The starting design is a 122-residue nanobody against a DUF4332 domain-containing protein from Cyanobacteriota. Its CDR3 runs along a loop near the target's N-terminus and reaches across the neighboring helices, while CDR1, CDR2 and several framework residues fill out the interface. All structures and binding effects described here are computed, not measured.

Target: MTDDRPMTVEFLQPEEAAQVNAALLSSQEKFLVRVTIYGLRSLRQISEETGLKIEAITPDLVASWIQRDPSIHQQVEVDANFATFFSNLVVSSIQPLRQISEENNTAISELTVEQVIAWYERQAKRRVEQK

Starting design: EVQLVESGGGVVQPGGSLRLSCAASGFIDVPYLQYWYRQAAGIERELIASINDSGSTKYVDSVKGRFTISRDNSENTMYLQMNSLRAEDTGLYYCASYILLPGDNGLLTLYWGQGTLVTVSS

A model of the two together, with the target as the first chain:
Amino acid sequence: MTDDRPMTVEFLQPEEAAQVNAALLSSQEKFLVRVTIYGLRSLRQISEETGLKIEAITPDLVASWIQRDPSIHQQVEVDANFATFFSNLVVSSIQPLRQISEENNTAISELTVEQVIAWYERQAKRRVEQK
Amino acid sequence: EVQLVESGGGVVQPGGSLRLSCAASGFIDVPYLQYWYRQAAGIERELIASINDSGSTKYVDSVKGRFTISRDNSENTMYLQMNSLRAEDTGLYYCASYILLPGDNGLLTLYWGQGTLVTVSS
């Protein structure tokens, strides 16, 4: 019988993770913030490698990138299913990133962790107030 | 606390079928990514099938066409239907799930079950 302890996955840098941990967000919202912040780094680098605009990046390109990303591989065994799962989440973060960019008059590639967190906190507050 | 509990293992003749279950307790939401692994004596644990939160599945070649992973989100239960079983399928079968709990600060966590034994013998 095998008795494996649970293993958490952190794919952000320590200072980024600390900011997310302090945010006034639910655990599910914090997960989405983590994915969006990862998207800032990964989508920027994919855009530079391919010449594509961030909005045109596909899940297949992200899945290929994730399989090569040392920051993920050092924490989890990245199989094709994990890569597919996570790439769809990263691509889904493009829509929030576009909205954050427009609201801050700042290119997606220049957005900060603080701007991302603030946007998610505003969305969370708006949902509570509109229920 | 999250617990994953496998069931449905047993002794079956070659060519037979079994249906394994992995029931999750201690959380409300659908797991993001779930796996079946197996471990035969003297061999390292191997991934055999996976299912993500959209229902997409993948299999290793040795089980394709014979095994089917599925999920019933209303019961928080994942299944592995095993058909056309062979002696080589004998082993301890584990489920594993990436789960996000309300108290986890947005950290996805991989949980493991304790395993259910499948023996394929004549």
């Amino acid at each position: 019988m095998t008795d494996d302890r649970p293993m958490t996955v952190e794919f952000l840098q320590p200072e980024e993770a600390a900011q997310v941990n302090a945010a006034l967000l639910s655990s599910q919202e914090k997960f989405l913030v983590r994915v969006t912040i990862y998207g800032l780094r990964s989508l920027r680098q994919i855009s530079e490698e391919t010449g594509l605009k961030i909005e045109a990046i596909t899940p297949d390109l992200v899945a290929s990138w994730i399989q090569r990303d040392p920051s993920i591989h050092q924490q989890v065994e990245v199989d094709a299913n994990f890569a597919t799962f996570f790439s769809n989440l990263v691509v889904s973060s493009i829509q929030p990133l576009r909205q954050i960019s427009e609201e801050n008059n700042t290119a997606i590639s220049e957005l900060t962790v603080e701007q991302v967190i603030a946007w998610y906190e505003r969305q969370a507050k708006r949902r509570v107030e509109q229920k | 606390e999250v617990q994953l509990v496998e069931s449905g293992g047993g002794v079956v003749q070659p060519g037979g079928s079994l249906r394994l279950s992995c029931a999750a307790s201690g959380f409300i939401d659908v797991p993001y990514l779930q796996y079946w692994y197996r471990q035969a004596a003297g061999i390292e644990r191997e991934l055999i099938a996976s299912i993500n939160d959209s229902g997409s599945t993948k299999y290793v070649d040795s089980v394709k066409g014979r095994f089917t992973i599925s999920r019933d989100n209303s019961e928080n239960t994942m299944y592995l239907q095993m058909n056309s079983l062979r002696a080589e399928d004998t082993g301890l079968y584990y489920c594993a799930s990436y789960i996000l709990l309300p108290g986890d600060n947005g950290l996805l966590t991989l949980y493991w079950g304790q395993g259910t034994l499948v023996t394929v013998s004549s």

Numbering is sequential along each chain, not by an antibody scheme. Each mutant is made from the parent, the best design so far, and its changes are kept only if it becomes the new parent.

## Mutant 1: L108N

Binder Leu108, in CDR3, rests against target Phe31 and Phe85 and pairs its backbone with target Val9. Asparagine here is predicted to destabilize the complex severely. No reliable binding geometry emerges, probably because a polar amide is a poor partner for two aromatic rings.

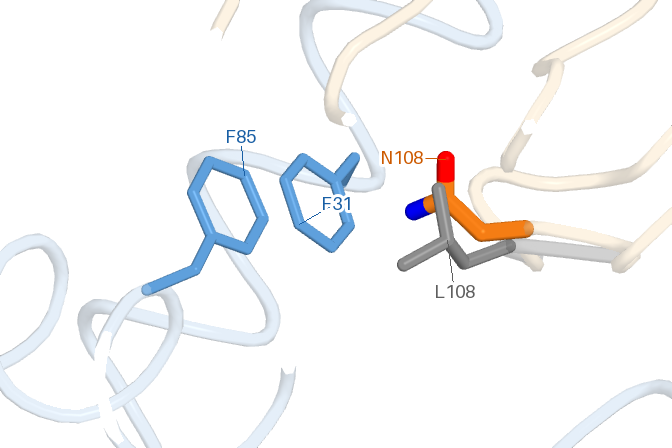
L108N beside target Phe31 and Phe85, with the old side chain gray, the new one orange and target residues blue. Each close-up shows one of several predicted models, with close polar atoms joined by dashes; some don't hold up in repeat predictions, and the text doesn't count them.

## Mutant 2: Y32A

Binder Tyr32, in CDR1, touches the same two phenylalanines. The calculation is largely indifferent to alanine. Ala32 keeps target Phe85 but loses Phe31, and a salt bridge from binder Arg45 to target Asp4 also goes. The ring appears dispensable in this parent.

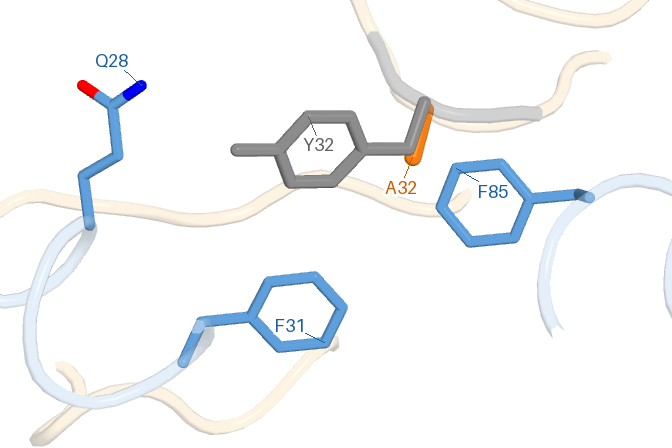
Y32A near target Gln28, Phe31 and Phe85.

## Mutant 3: Y32V

The same tyrosine, spanning target Phe31 and Phe85, now becomes valine. Predicted stability is again about the same. Val32 reaches only Phe85, so its branched side chain seems to offer nothing beyond alanine.

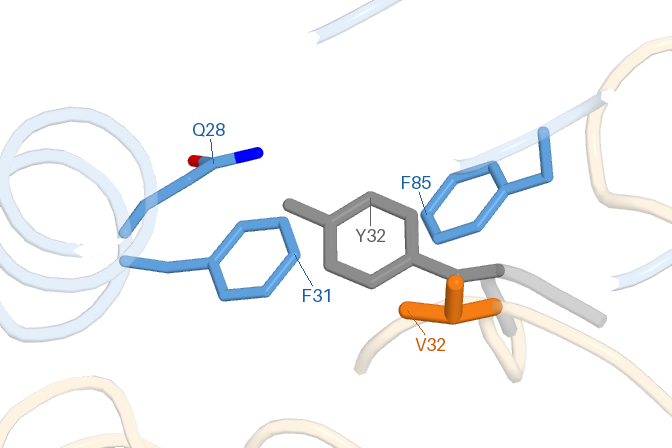
Y32V near target Gln28, Phe31 and Phe85.

## Mutant 4: T109P

Binder Thr109 lies against target Pro6 and Thr8, between two CDR3 residues that hydrogen-bond to the target's backbone. Proline is strongly disfavored by the calculation. It only grazes target Pro6, Met7 and Thr8, and its constrained backbone probably fits poorly in this paired stretch.

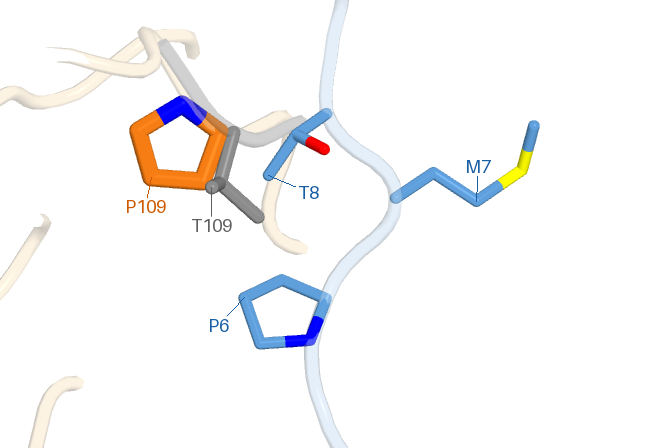
T109P alongside target Pro6, Met7 and Thr8.

## Mutant 5: G106S+L108V

Binder Gly106 makes a backbone hydrogen bond to target Ser27, and Leu108 covers the two target phenylalanines. The pair is predicted to destabilize the complex greatly, leaving no dependable placement for the binder. Valine may be too short, or serine may disturb a turn that needs glycine; the effects cannot be separated.

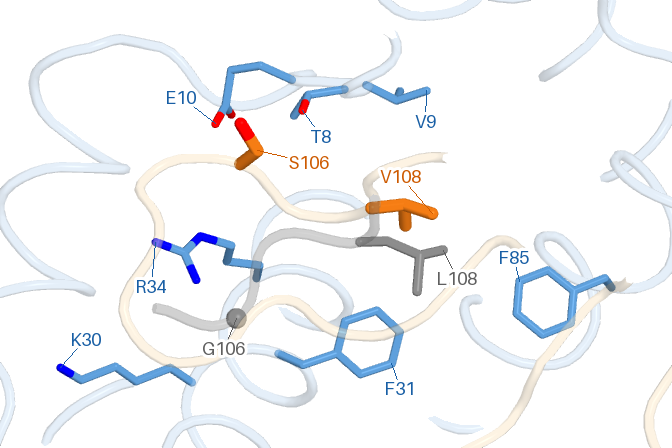
G106S+L108V amid target Val9, Lys30, Phe31, Arg34 and Phe85.

## Mutant 6: L100V

Binder Leu100, in CDR3, contacts Gln28 and Phe31 on a target helix. Valine is predicted to stabilize the complex, and this mutant becomes the parent. Val100 keeps both contacts, adds target Ser27 and forms a backbone hydrogen bond to Gln28. The shorter side chain plausibly lets the loop settle closer.

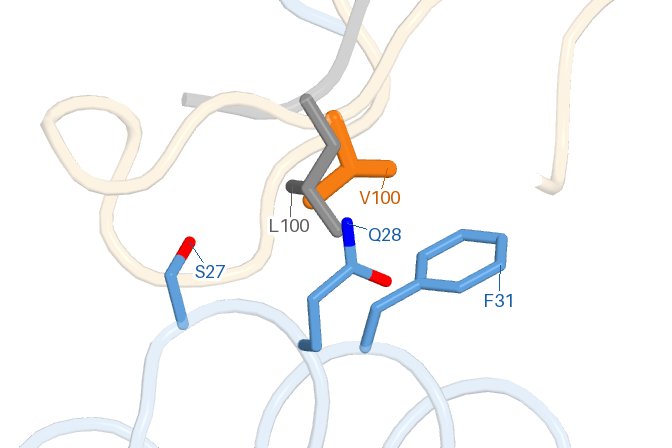
L100V against target Ser27, Gln28 and Phe31.

## Mutant 7: L108M+L110I

Binder Leu108 and Leu110 pair with the backbones of target Val9 and Met7, and Leu108 also meets target Phe31 and Phe85. The calculation disfavors this mutant. Both hydrogen bonds survive and Ile110 gains Val9, but Met108 trades target Phe31 for Phe82. That shift may be the cost, though neither change is tested alone.

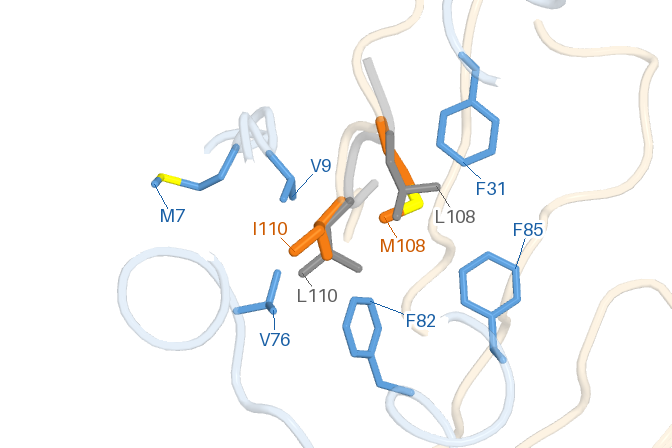
L108M+L110I with target Met7, Val9, Phe31, Phe82 and Phe85.

## Mutant 8: V100Q+L110K

Binder Val100 sits on target Ser27, Gln28 and Phe31, while Leu110 holds target Met7 through its backbone. These changes are predicted to destabilize the complex. Lys110 preserves the backbone bond, whereas Gln100 retains only Ser27, making the loss of valine's compact fit the likelier cause.

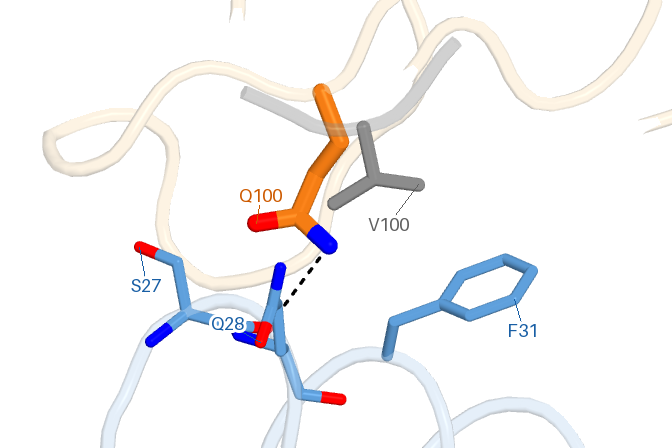
V100Q by target Ser27, Gln28 and Phe31.

## Mutant 9: D53T

Binder Asp53, in CDR2, just brushes target Phe85. Threonine leaves the prediction essentially unchanged. It makes no persistent target contact, suggesting that this position contributes little here.

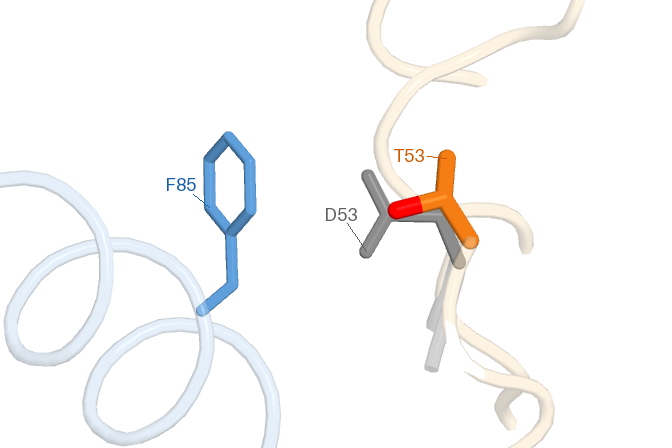
D53T near target Phe85.

## Mutant 10: S56P+Y98E

Binder Ser56, in CDR2, skims target Asn81, and Tyr98, in CDR3, leans on target Phe82. The combination is heavily disfavored by the calculation. Pro56 has no lasting contact, and Glu98 hardly reaches Phe82. Placing a charge beside a hydrophobic surface is probably costly, although proline may also distort CDR2.

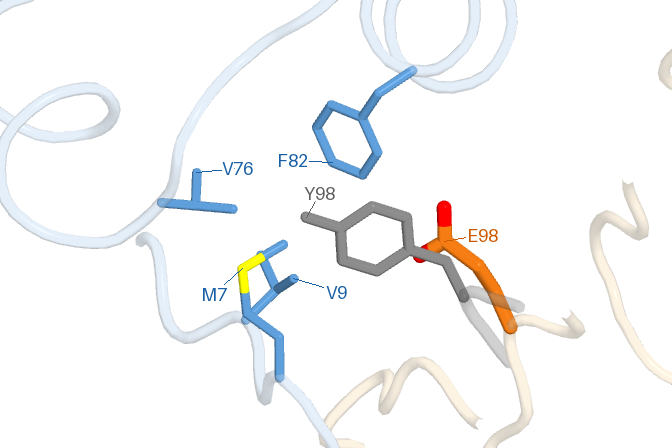
Y98E among target Met7, Val9, Val76 and Phe82.

## Mutant 11: Y32I+P102D

In this parent, binder Tyr32 and Pro102 make only glancing contact with target Phe85 and Ser27, respectively. A less stable complex is predicted for the mutant. Yet Ile32 engages target Phe31 and Phe85, and Asp102 remains marginal, so the contacts do not explain the result.

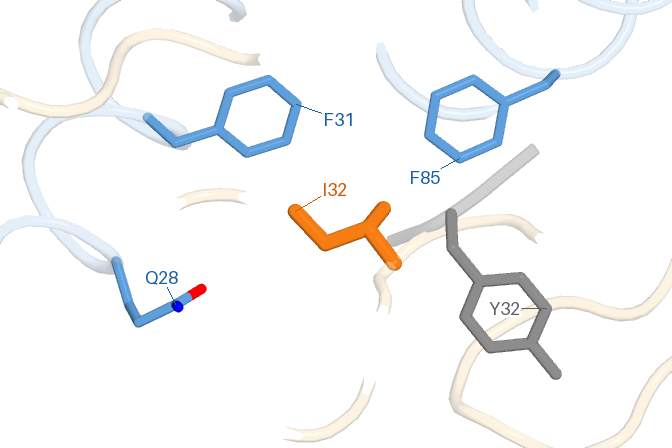
Y32I near target Gln28, Phe31 and Phe85.

## Mutant 12: Y98F+V100L

Binder Tyr98 touches target Phe82, and Val100 fits against target Ser27, Gln28 and Phe31. The calculation disfavors the pair. Phe98 adds target Val9 and Val76, but Leu100 gives up Ser27 and the hydrogen bond to Gln28. Undoing L100V may account for the loss, leaving phenylalanine's own effect uncertain.

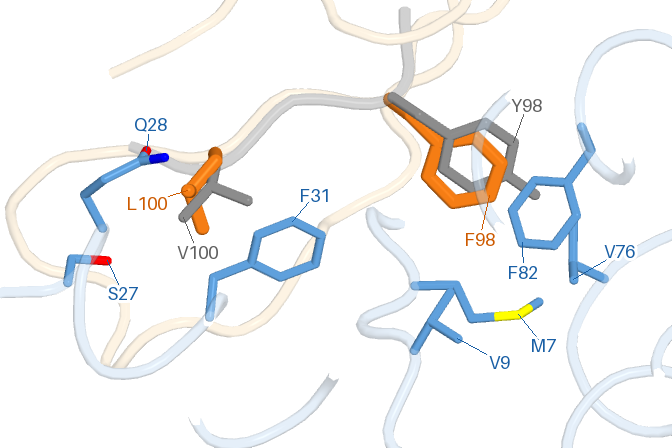
Y98F+V100L with target Val9, Ser27, Gln28, Phe31, Val76 and Phe82.

## Mutant 13: P31F+N52F

Binder Pro31, in CDR1, has no consistent target contact, and Asn52, in CDR2, hydrogen-bonds to target Asn81. Together the changes are predicted to stabilize the complex, and both enter the parent. Phe52 lies across target Asn81, Thr84 and Phe85, while the binder's Phe31 finds no regular partner. Broader hydrophobic coverage by Phe52 is the likely benefit, but binder Val30 also gains target Gln28, so CDR1 may contribute.

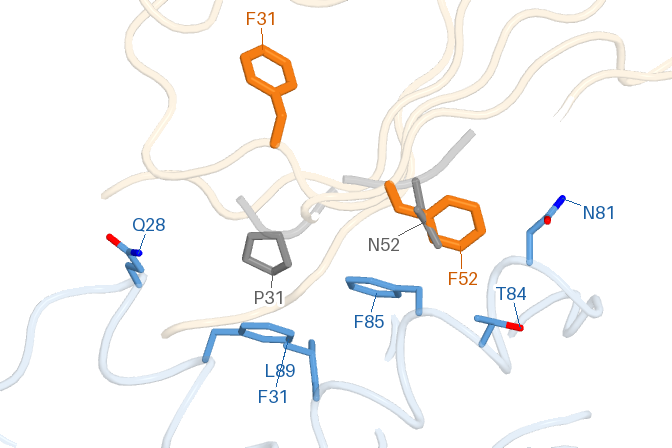
P31F+N52F with target Gln28, Phe31, Asn81, Thr84 and Phe85.

## Mutant 14: Y32Q

Binder Tyr32 contacts both target Phe31 and Phe85 in the new parent. Glutamine is disfavored by the calculation and keeps only Phe85. Alanine and valine shed the same contact without penalty in the starting design, so the cost may reflect glutamine's polarity or the altered surroundings.

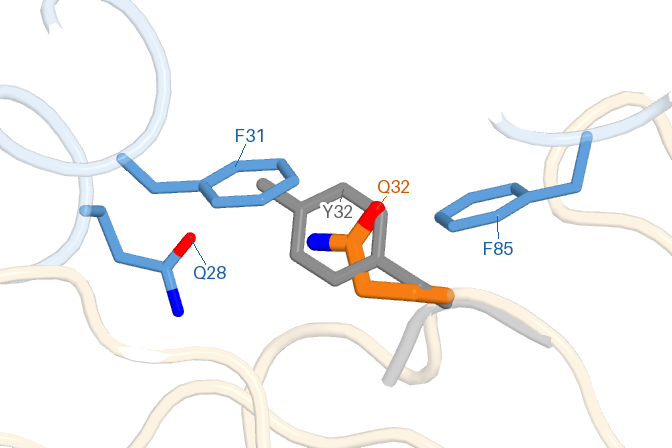
Y32Q near target Gln28, Phe31 and Phe85.

## Mutant 15: N105D

Binder Asn105, in CDR3, touches target Asn21 and hydrogen-bonds to target Lys30 and, through its backbone, Arg34. Aspartate is roughly neutral in the calculation. The Lys30 interaction becomes a salt bridge, whose benefit may be offset by the cost of stripping water from the charges.

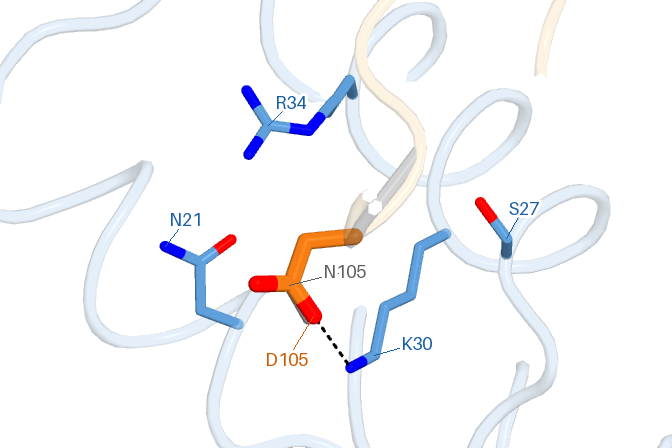
N105D among target Asn21, Ser27, Lys30 and Arg34.

## Mutant 16: F31I+P102E

The binder's Phe31 lacks a stable target contact, and its Pro102 grazes target Ser27. The calculation favors this mutant, which becomes the parent. Ile31 and Glu102 engage the target no more than their predecessors, so direct contacts offer no explanation. Binder Tyr98 gains target Val9, perhaps reflecting a small loop adjustment.

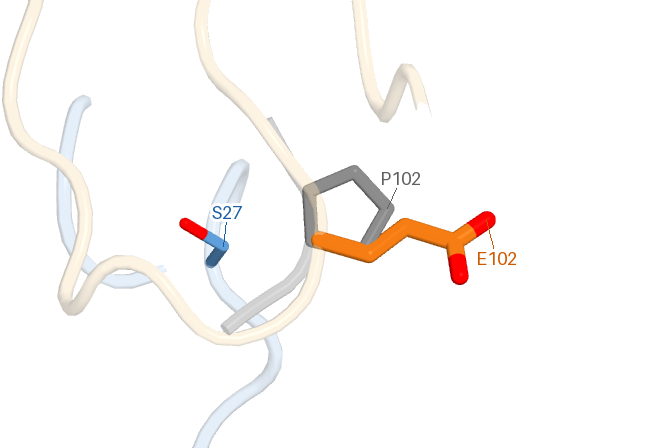
P102E near target Ser27.

## Mutant 17: Y32V+S50N

Binder Tyr32 covers target Phe31 and Phe85, and Ser50, in CDR2, hydrogen-bonds to target Asn81. Changing both is predicted to destabilize the complex. Val32 loses Phe31, and although Asn50 keeps the hydrogen bond, binder Leu33 and Tyr35 lose contact with Asn81. Crowding by asparagine is plausible, but valine's earlier neutrality may not hold in this parent.

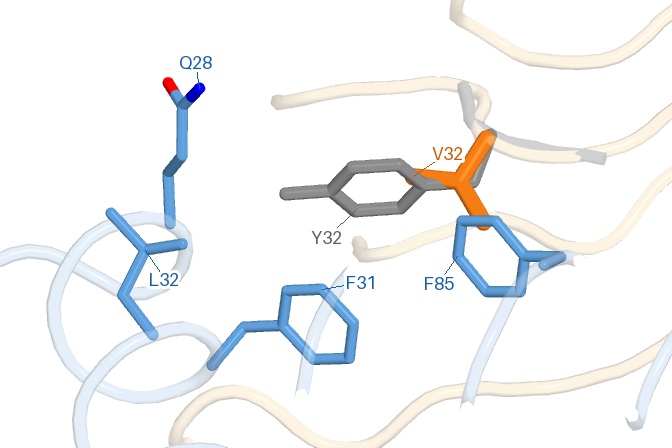
Y32V near target Gln28, Phe31, Leu32 and Phe85.

## Mutant 18: N105D+L110K

Binder Asn105 engages target Asn21, Lys30 and Arg34, and Leu110 pairs with target Met7. Predicted stability hardly moves, and the parent stays. Asp105 forms the Lys30 salt bridge, while Lys110 keeps its backbone bond and lies against Met7. This tolerance of lysine supports V100Q as the main liability in mutant 8.

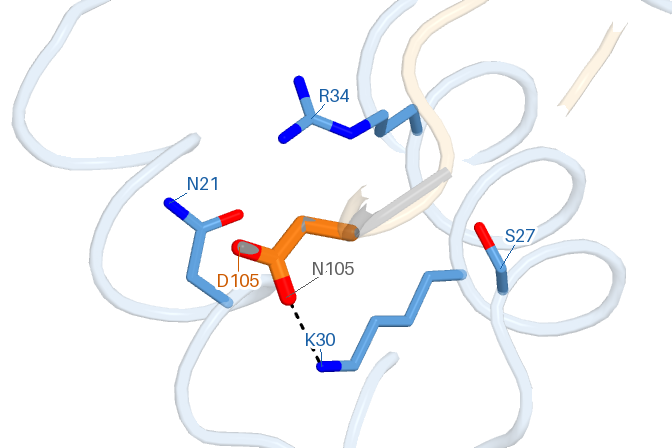
N105D with target Asn21, Ser27, Lys30 and Arg34.

## What this target wants

The best design is mutant 16, which carries P31I+N52F+L100V+P102E relative to the start. The calculation favors it over the starting design by a wide margin and models its interface with confidence.

Final design: EVQLVESGGGVVQPGGSLRLSCAASGFIDVIYLQYWYRQAAGIERELIASIFDSGSTKYVDSVKGRFTISRDNSENTMYLQMNSLRAEDTGLYYCASYIVLEGDNGLLTLYWGQGTLVTVSS

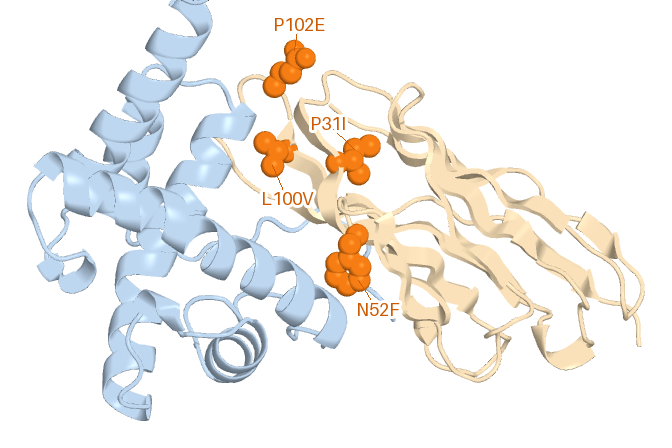
The final complex, with the target pale blue, the binder pale orange and side chains that differ from the start as orange spheres.

The predictions favor hydrophobic coverage of target Phe31, Phe82 and Phe85. On the binder, that means leucine at 108, compact valine at 100 and probably aromatic rings at 98 and 52, supported by Leu33. Binder Tyr32 is replaceable in the starting design, but every later mutant that alters it is disfavored.

They also favor keeping binder residues 108 to 110 paired with the backbone of target Met7 to Val9, with threonine at 109. Binder Gly106 and Ser50 are best retained, although neither is tested alone. There is more freedom at binder positions 53, 105 and 110, and the benefit of Ile31 with Glu102 is predicted only for the pair.

The changes to avoid are proline in the paired stretch and polar or charged side chains facing the target's phenylalanines. An extra contact or salt bridge does not by itself improve predicted binding.